A methionine lay exposed on a helix of the target, an HTH asnC-type domain-containing protein from Bacillales, beside a strand whose backbone was available for pairing. The starting design, a 92-residue minibinder, set its second helix against that methionine and ran its second strand along the target's strand. Binding was never measured, and all structures and outcomes described here were computed predictions.

Target sequence: MTEEEHQRVMYSGLDDLDRGIVGFLQENARIPFTQIAKELNVTEKTVRHRVQQMQDEGVLSLVGIVNPVKAGIRTETLIFIAVEDQMMEEVTEALHDMPEVRLMLLITGEYQLMLQVFTKDTDEFSEFLMKKLNKVKGITRTNVIMELKVLKSKLKFVR

Starting binder: SRAAMERLLEAAVRKLRRLLAENPDLTDEEREEILDEFIRFGEEVLEDGVNFSVEFRPTEDGDIVAIIEFQTNDPDAEYSEEEIAEKEAELQ

The two are predicted to dock like this:
């Protein structure tokens, strides 16, 4: 009861329902909350409330969802970020202001954040990485997942 | 060091070239375009002077994923010579 709640706060900011919600948003930030609710067997109101709570607490940030084809976006990259102890608020505030960051998720394990980043092309991505992301104080490790079907990846935003 | 990171990038480029050559679904033009983009990316990383490592993994659908790791919390941190040798060996 109280001890259980204390351990949950100490080791995780998310319960099982919140983690389920975040899992769907990781796969598709445009997924309707009604669909998440259906899959998790809860009400849409419950999903909306939990998402709002996570956003208010800084655990979840959903920024800049754009139709990639219409915006000329050709590159989607996943980035896992390790954050120095007690720097999470500063890091998340800095990342929230970056329009290239479409989705930012609090995760557990070796990394504390997962980002989805949209840029026009690989050159713009490298500029974002070196001049913006790499300049954020409090990031200790960055793991970039780059799909090298890059020519074909550029075309996946052309529907 | 800069020279060690240059060696790692060169090893990564050689590995990527082999992986692309082994993929029968790609044209020679597609192989060169993918390789050129990776090289340009790697050269920008080298110019910034950060330590990095690269691993390539094929996927079930025939794609190649580059997993690139950076260390950013310690301006004096460098990979040891042992770590660099290990990372180079992984790219062979």
């Amino acid at each position: 009861m109280t001890e259980e709640e204390h351990q949950r706060v100490m080791y995780s900011g998310l319960d099982d329902l919140d983690r389920g919600i975040v899992g769907f948003l990781q796969e598709n930030a445009r997924i309707p909350f009604t669909q998440i609710a259906k899959e998790l067997n809860v009400t849409e109101k419950t999903v909306r409330h939990r998402v709002q709570q996570m956003q208010d607490e800084g655990v979840l940030s959903l920024v800049g969802i754009v139709n990639p084809v219409k915006a000329g976006i050709r590159t989607e990259t996943l980035i896992f970020i390790a954050v120095e102890d007690q720097m999470m608020e500063e890091v998340t505030e800095a990342l929230h202001d970056m329009p290239e960051v479409r989705l930012m998720l609090l995760i557990t394990g070796e990394y504390q954040l997962m980002l989805q980043v949209f840029t026009k092309d690989t050159d713009e991505f490298s500029e974002f990485l070196m001049k913006k992301l790499n300049k954020v104080k409090g990031i200790t490790r960055t793991n970039v997942i780059m799909e090298l079907k890059v020519l074909k990846s550029k075309l996946k935003f052309v529907r | 060091s800069r020279a060690a990171m240059e060696r790692l990038l060169e090893a990564a480029v050689r590995k990527l070239r082999r992986l692309l050559a082994e993929n029968p679904d790609l044209t020679d033009e597609e192989r060169e375009e993918i390789l050129d983009e990776f090289i340009r990316f790697g050269e920008e990383v080298l110019e910034d002077g950060v330590n990095f490592s690269v691993e390539f993994r094929p996927t079930e659908d025939g794609d190649i994923v580059a997993i690139i790791e950076f260390q950013t919390n310690d301006p004096d941190a460098e990979y040891s010579e042992e770590e660099i040798a290990e990372k180079e060996a992984e790219l062979q």

Each mutant was compared with its parent, the best design up to that point. All mutations were in the binder, and residues numbered above 100, such as that methionine, M130, belong to the target.

## L16I/F41W

L16, in the first helix, touched L148, while F41, in the second, lay against T122, F125, S126, L129 and M146. Under L16I/F41W, the predicted interaction was strongly disfavored. No reliable complex emerged. Tryptophan may have been too large for the space, although its effect could not be separated from that of L16I.

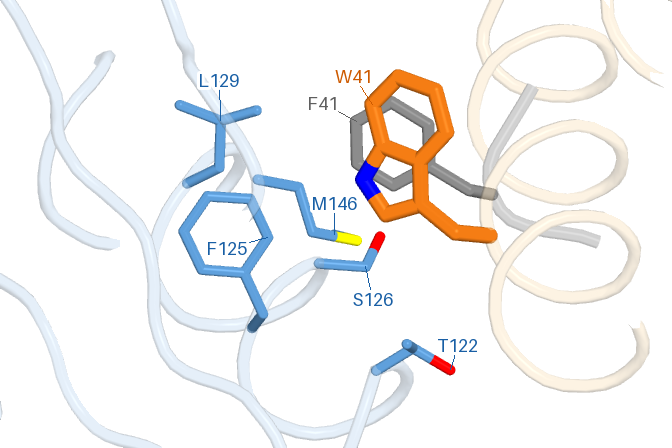
F41W, with the old side chain in gray, the new one in orange, and target residues T122, F125, S126, L129 and M146 in blue. These views use one predicted model apiece and draw its polar contacts as dashes; the text goes by what most predictions agree on, which may be fewer bonds.

## E44M/F70L

Helix residue E44 hydrogen-bonded to S126 but sat near the like-charged D123, and strand residue F70 touched L129, M130, T142 and V144. In this mutant, the modelled interaction was strengthened, and it became the parent. M44 lay against S126 and M130, while L70 kept the L129 contact and the backbone bond to T142. Replacing a repelled charge with a nonpolar chain plausibly helped, as might new hydrogen bonds from binder residues E69 and N73.

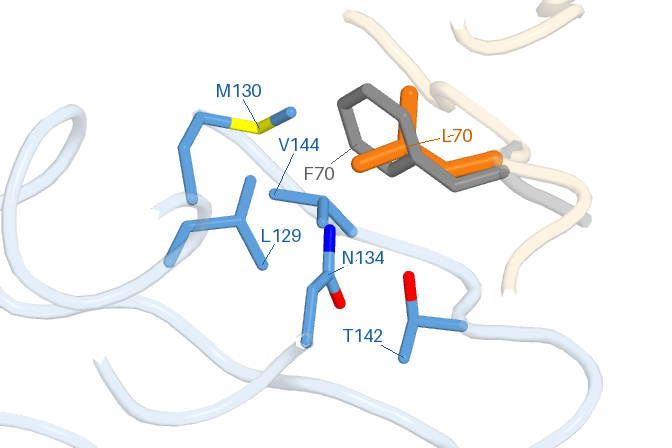
F70L among target residues L129, M130, N134, T142 and V144.

## A66L/L70S

On the second strand, A66 paired with the M146 backbone and touched L148, and L70 met L129. When A66L/L70S was evaluated, the prediction was highly unfavorable. The binder could not be placed with confidence. Serine may have removed a needed nonpolar contact, or leucine may have crowded the paired strands.

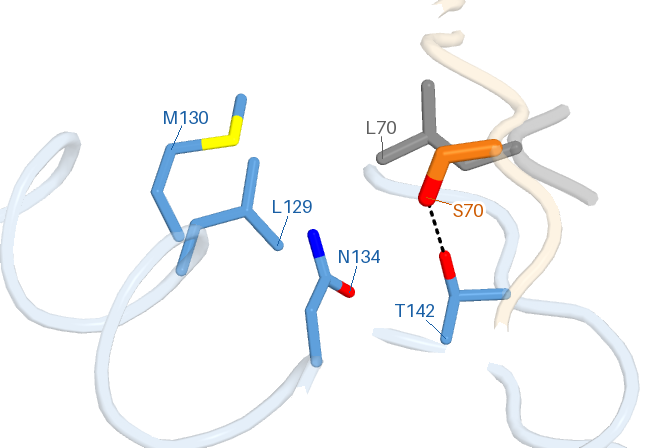
L70S beside target residues L129, M130, N134 and T142.

## D63V/A66P

D63, early in the same strand, rested against K149, and A66 was bonded to M146. D63V/A66P was predicted to be very unfavorable for binding and gave no dependable pose. Proline lacks an amide hydrogen and probably disrupted strand pairing, though valine could have contributed.

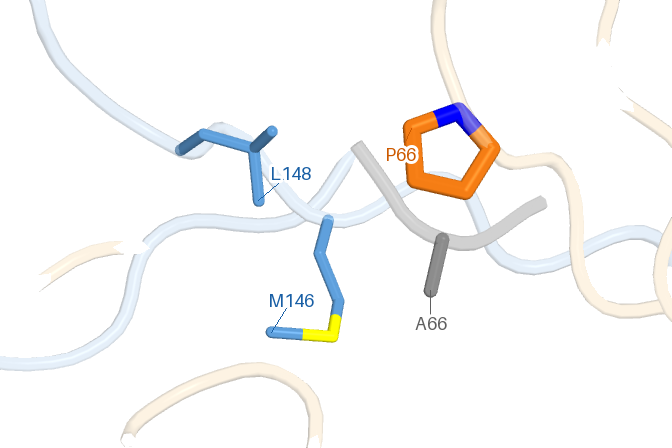
A66P beside target residues M146 and L148.

## D63N/E69D

D63 touched K149, while E69, farther along the strand, bonded to Y111 and R141 but lay near the acidic E110. In the model, this mutant looked like an improvement, and both mutations were carried forward. N63 hydrogen-bonded to E147, whereas D69 only grazed the target. Both changes may have eased repulsion from target glutamates, one by removing a charge and the other by shortening its reach.

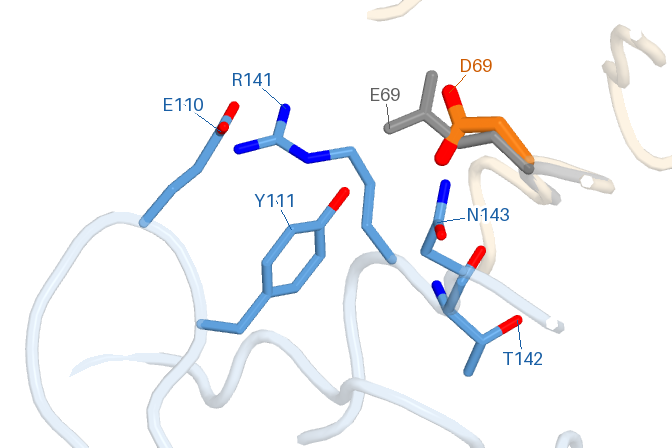
E69D with target residues E110, Y111, R141, T142 and N143.

## F56S/I67H

F56, on the first strand, touched L148, and I67, on the second, brushed N143 and V144. With F56S/I67H, the computed interaction was heavily disfavored. No credible arrangement was found, perhaps because serine withdrew nonpolar cover from L148 or loosened the binder's own fold.

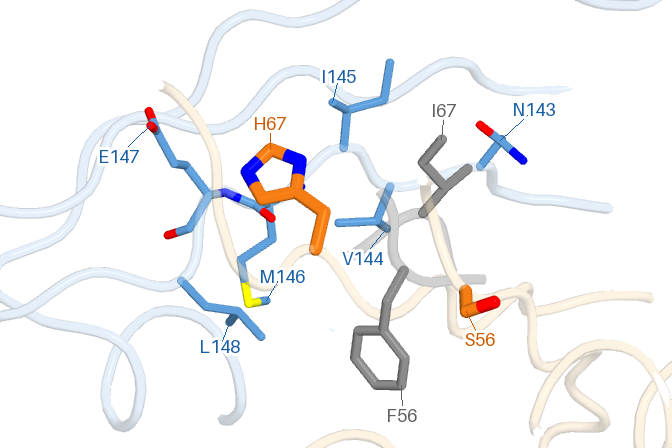
I67H and F56S laid onto the parent's pose, along target residues N143 to L148.

## E37I/F41V

In the second helix, E37 contacted T122, and F41 contacted S126 and L129. The predicted interaction was greatly weakened in this mutant. Its placement became uncertain. Valine may have been too short to replace the ring, and the earlier tryptophan result also fitted a size preference, though neither change was tested alone.

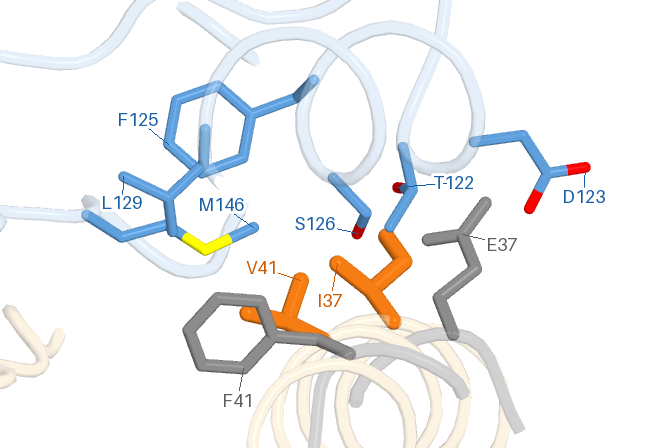
F41V and E37I facing target residues T122, D123, F125, S126, L129 and M146.

## D48E/T72M/E90Q

Helix residue D48 touched M130 and formed a salt bridge with K135, strand residue T72 hydrogen-bonded to N134, and E90, in the third helix, had no lasting target contact. The computed verdict on D48E/T72M/E90Q was favorable, making it the parent. E48 bridged both K131 and K135, M72 lay against L129, N134 and T142, and Q90 stayed out of the interface. Longer reach at 48 and 72 was a plausible explanation.

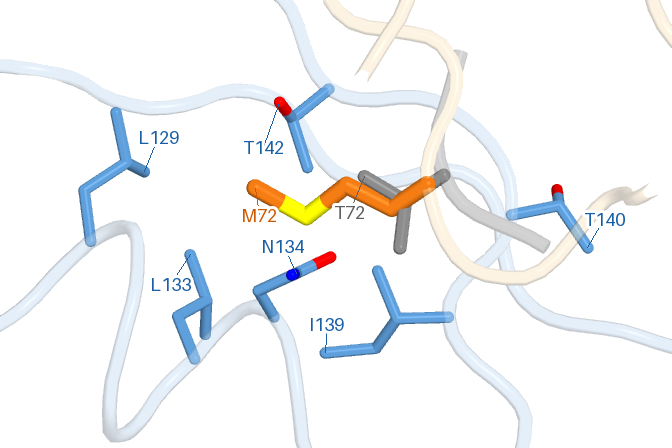
T72M among target residues L129, L133, N134, I139, T140 and T142.

## A4G/I68V

A4, in the first helix, made no regular target contact, while strand residue I68 paired with V144 and touched M146. A4G/I68V was predicted to be about neutral for binding, so the parent stayed. V68 lost the M146 contact but kept the backbone bond, suggesting that a slightly smaller side chain sufficed.

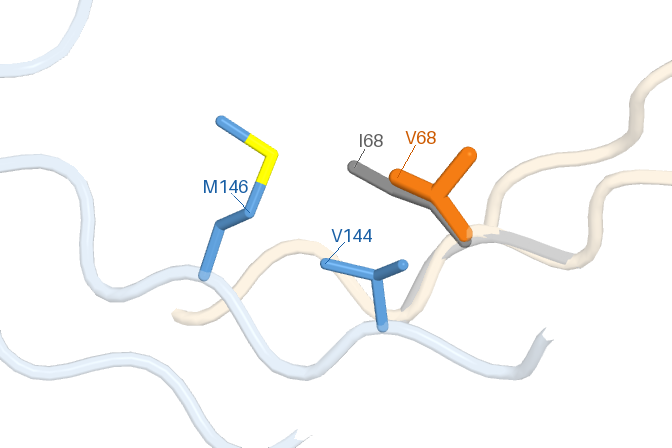
I68V beside target residues V144 and M146.

## I68V/L70E

I68 and L70 presented nonpolar side chains to M146 and L129, respectively. As modelled, this mutant looked like a long step backward. It yielded no trustworthy complex. Since I68V had been tolerated, the likely cause was L70E, which aimed a charge at a hydrophobic surface.

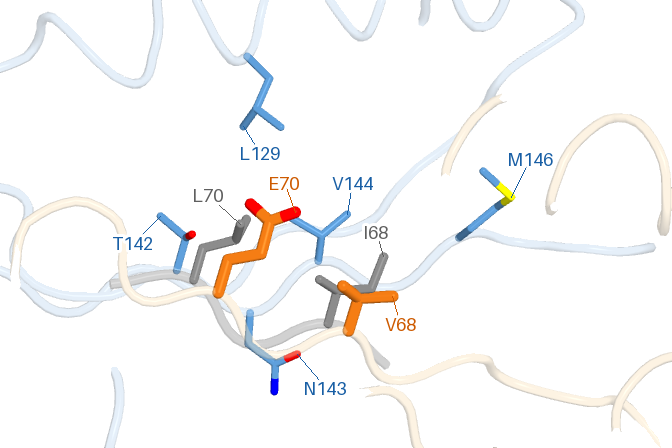
L70E and I68V with target residues L129, T142, N143, V144 and M146.

## L16G/I64V/I68A

L16 touched L148, strand residue I64 paired with its backbone, and I68 touched M146. Under these mutations, predicted binding was sharply disfavored. The binder shifted, G16 lost its contact, V64 only skimmed L148 and L151, and A68 kept just its backbone bond. Trimming three nonpolar side chains may have undermined both the binder's core and the interface.

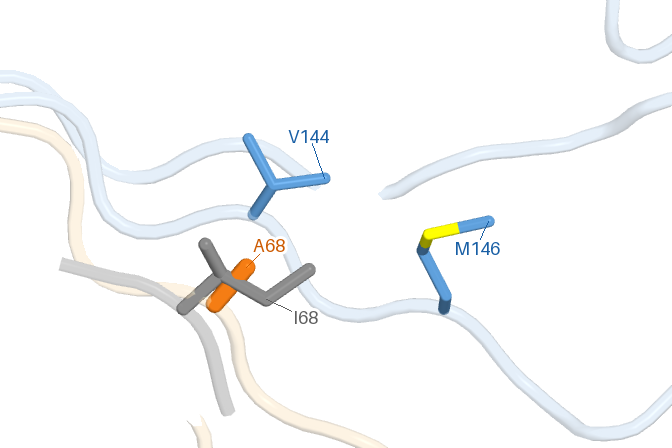
I68A beside target residues V144 and M146.

## E48D/N63D/I68A

E48 bridged K131 and K135, N63 hydrogen-bonded to E147, and I68 met M146. In this mutant, the computed interaction was weakened. D48 made neither salt bridge, D63 put a negative charge near E147, and A68 fell short of M146. Any of these could have contributed.

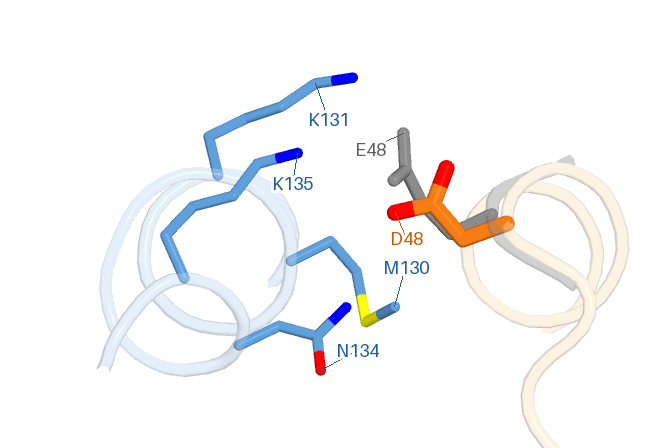
E48D with target residues M130, K131, N134 and K135.

## I68V/Q71I

I68 contacted M146, and Q71, on the same strand, scarcely reached T140. The predicted effect of I68V/Q71I was judged roughly neutral, and the parent was retained. I71 leaned on R141, while V68 lost M146 and M72 lost L129. Small gains and losses may have cancelled.

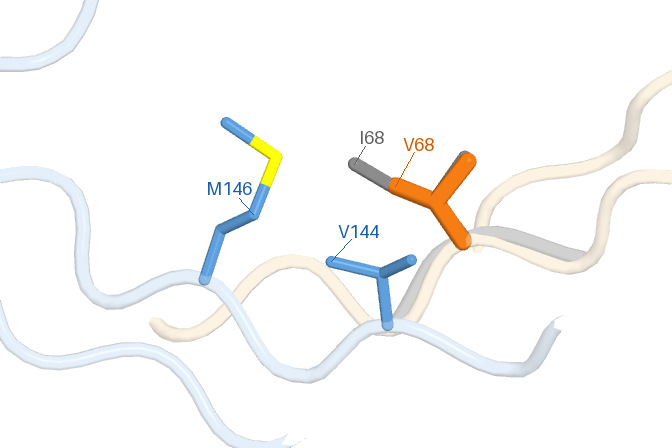
I68V near target residues V144 and M146.

## E48Q/I68M

E48 paired with K131 and K135, and I68 rested on M146. E48Q/I68M was computed to be highly unfavorable for binding. Q48 kept M130 but lost the salt bridges, while M68 added contacts with N143 and V144. The missing charge may have mattered, or methionine may have fitted the strand less well than isoleucine or valine.

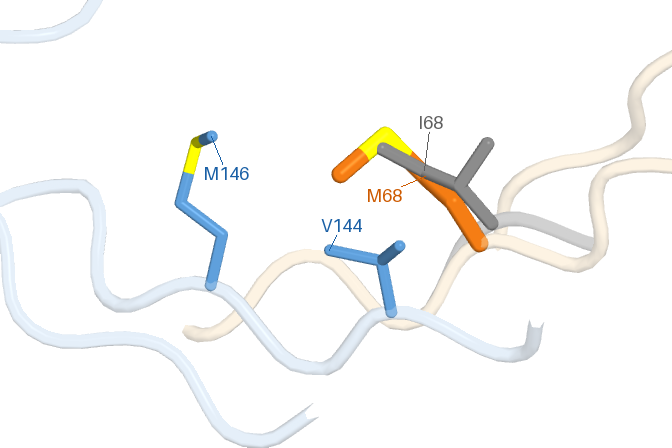
I68M beside target residues V144 and M146.

## I64F/V65W

I64 paired with the L148 backbone, and its neighbor V65 lightly touched I145, M146 and E147. In the prediction, this mutant looked like a major setback. F64 packed against L148 and W65 against I145, M146 and E147, while the second helix lost contacts with K131, K149 and V150. The rings may have disturbed that helix's seating, but the contacts did not clearly explain so large a decline.

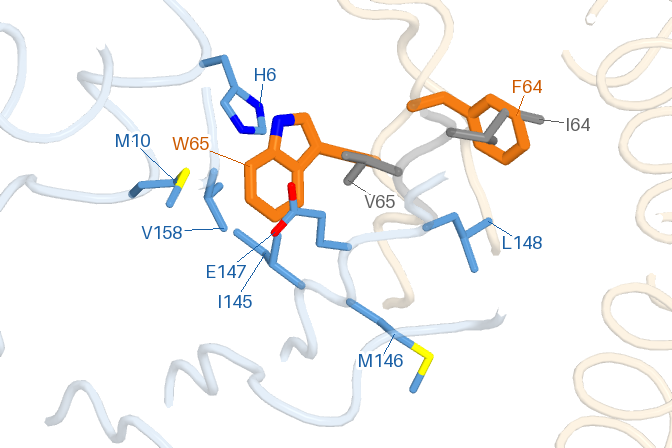
V65W and I64F, with the parent laid onto the new pose, near target residues H6, M10, I145 to L148 and V158.

## M44F/F56L/A66L

M44 lay across S126, E127 and M130, while F56 and A66 both touched L148. With M44F/F56L/A66L, the modelled interaction was strongly disfavored. F44 additionally reached K131 and L66 packed against M146, but L56 lost L148 and F41 lost M146. Both mutants containing A66L fared badly, which suggested limited room there without proving it.

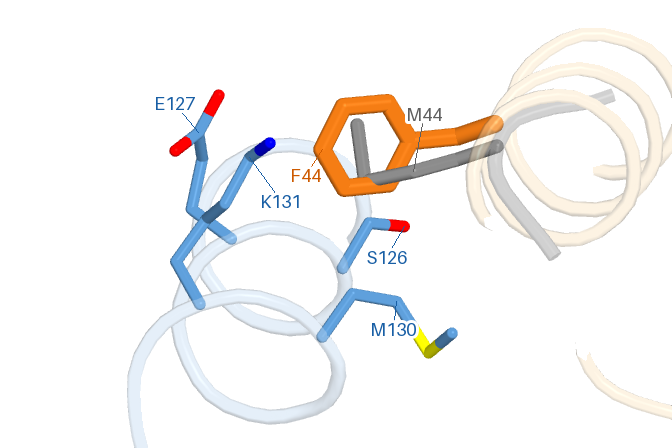
M44F against target residues S126, E127, M130 and K131.

## D61E/I68V

Loop residue D61 had no persistent target contact, and I68 touched M146. In this mutant, the predicted interaction was essentially preserved, and the parent was kept. E61 found no stable partner, and V68 retained its backbone bond to V144, again implying that the M146 contact was dispensable here.

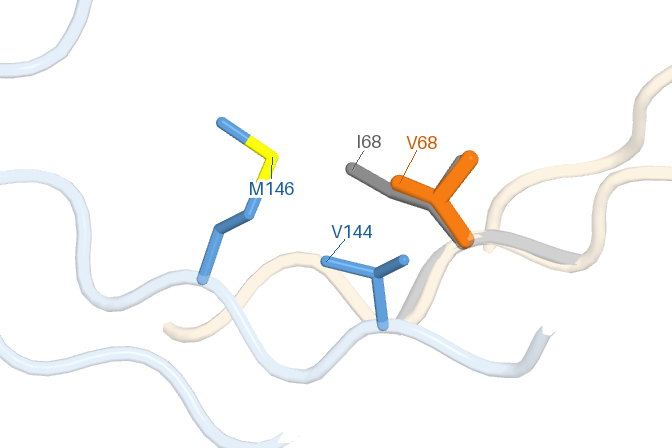
I68V alongside target residues V144 and M146.

## The resulting design and its site

The best design carried E44M/D48E/D63N/E69D/F70L/T72M/E90Q. It was predicted to be far better than the start, with a confidently modelled interface.

Final binder: SRAAMERLLEAAVRKLRRLLAENPDLTDEEREEILDEFIRFGEMVLEEGVNFSVEFRPTEDGNIVAIIDLQMNDPDAEYSEEEIAEKEAQLQ

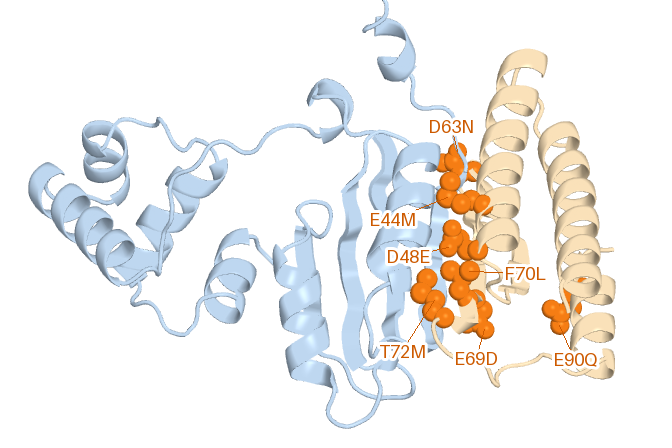
The whole final complex, with the target in pale blue, the binder in pale orange, and side chains that differ from the start as orange spheres.

The predictions favored a binder strand whose positions 64, 66, 68, 70 and 72 paired with the backbone of L148, M146, V144, T142 and T140. Its preferred side chains were nonpolar and not aromatic: alanine at 66, isoleucine or valine at 68, and leucine at 70 and methionine at 72 against L129. Binder residues L16 and F56 covered L148, and N73 hydrogen-bonded to the target backbone just beyond the strand.

Against the target helix, the predictions favored phenylalanine at 41, a nonpolar group of M44, V45 and V50 around M130, and glutamate at 48 to reach K131 and K135. Uncharged residues at 44 and 63 suited the acidic D123 and E147, while R40 paired with D123. Because mutations came in groups, these individual preferences remained inferences. The predictions argued against proline in the paired strand, polar or charged residues at 70, smaller side chains at 16, 41 and 56, and added bulk at 64 to 66, even where that bulk made new contacts.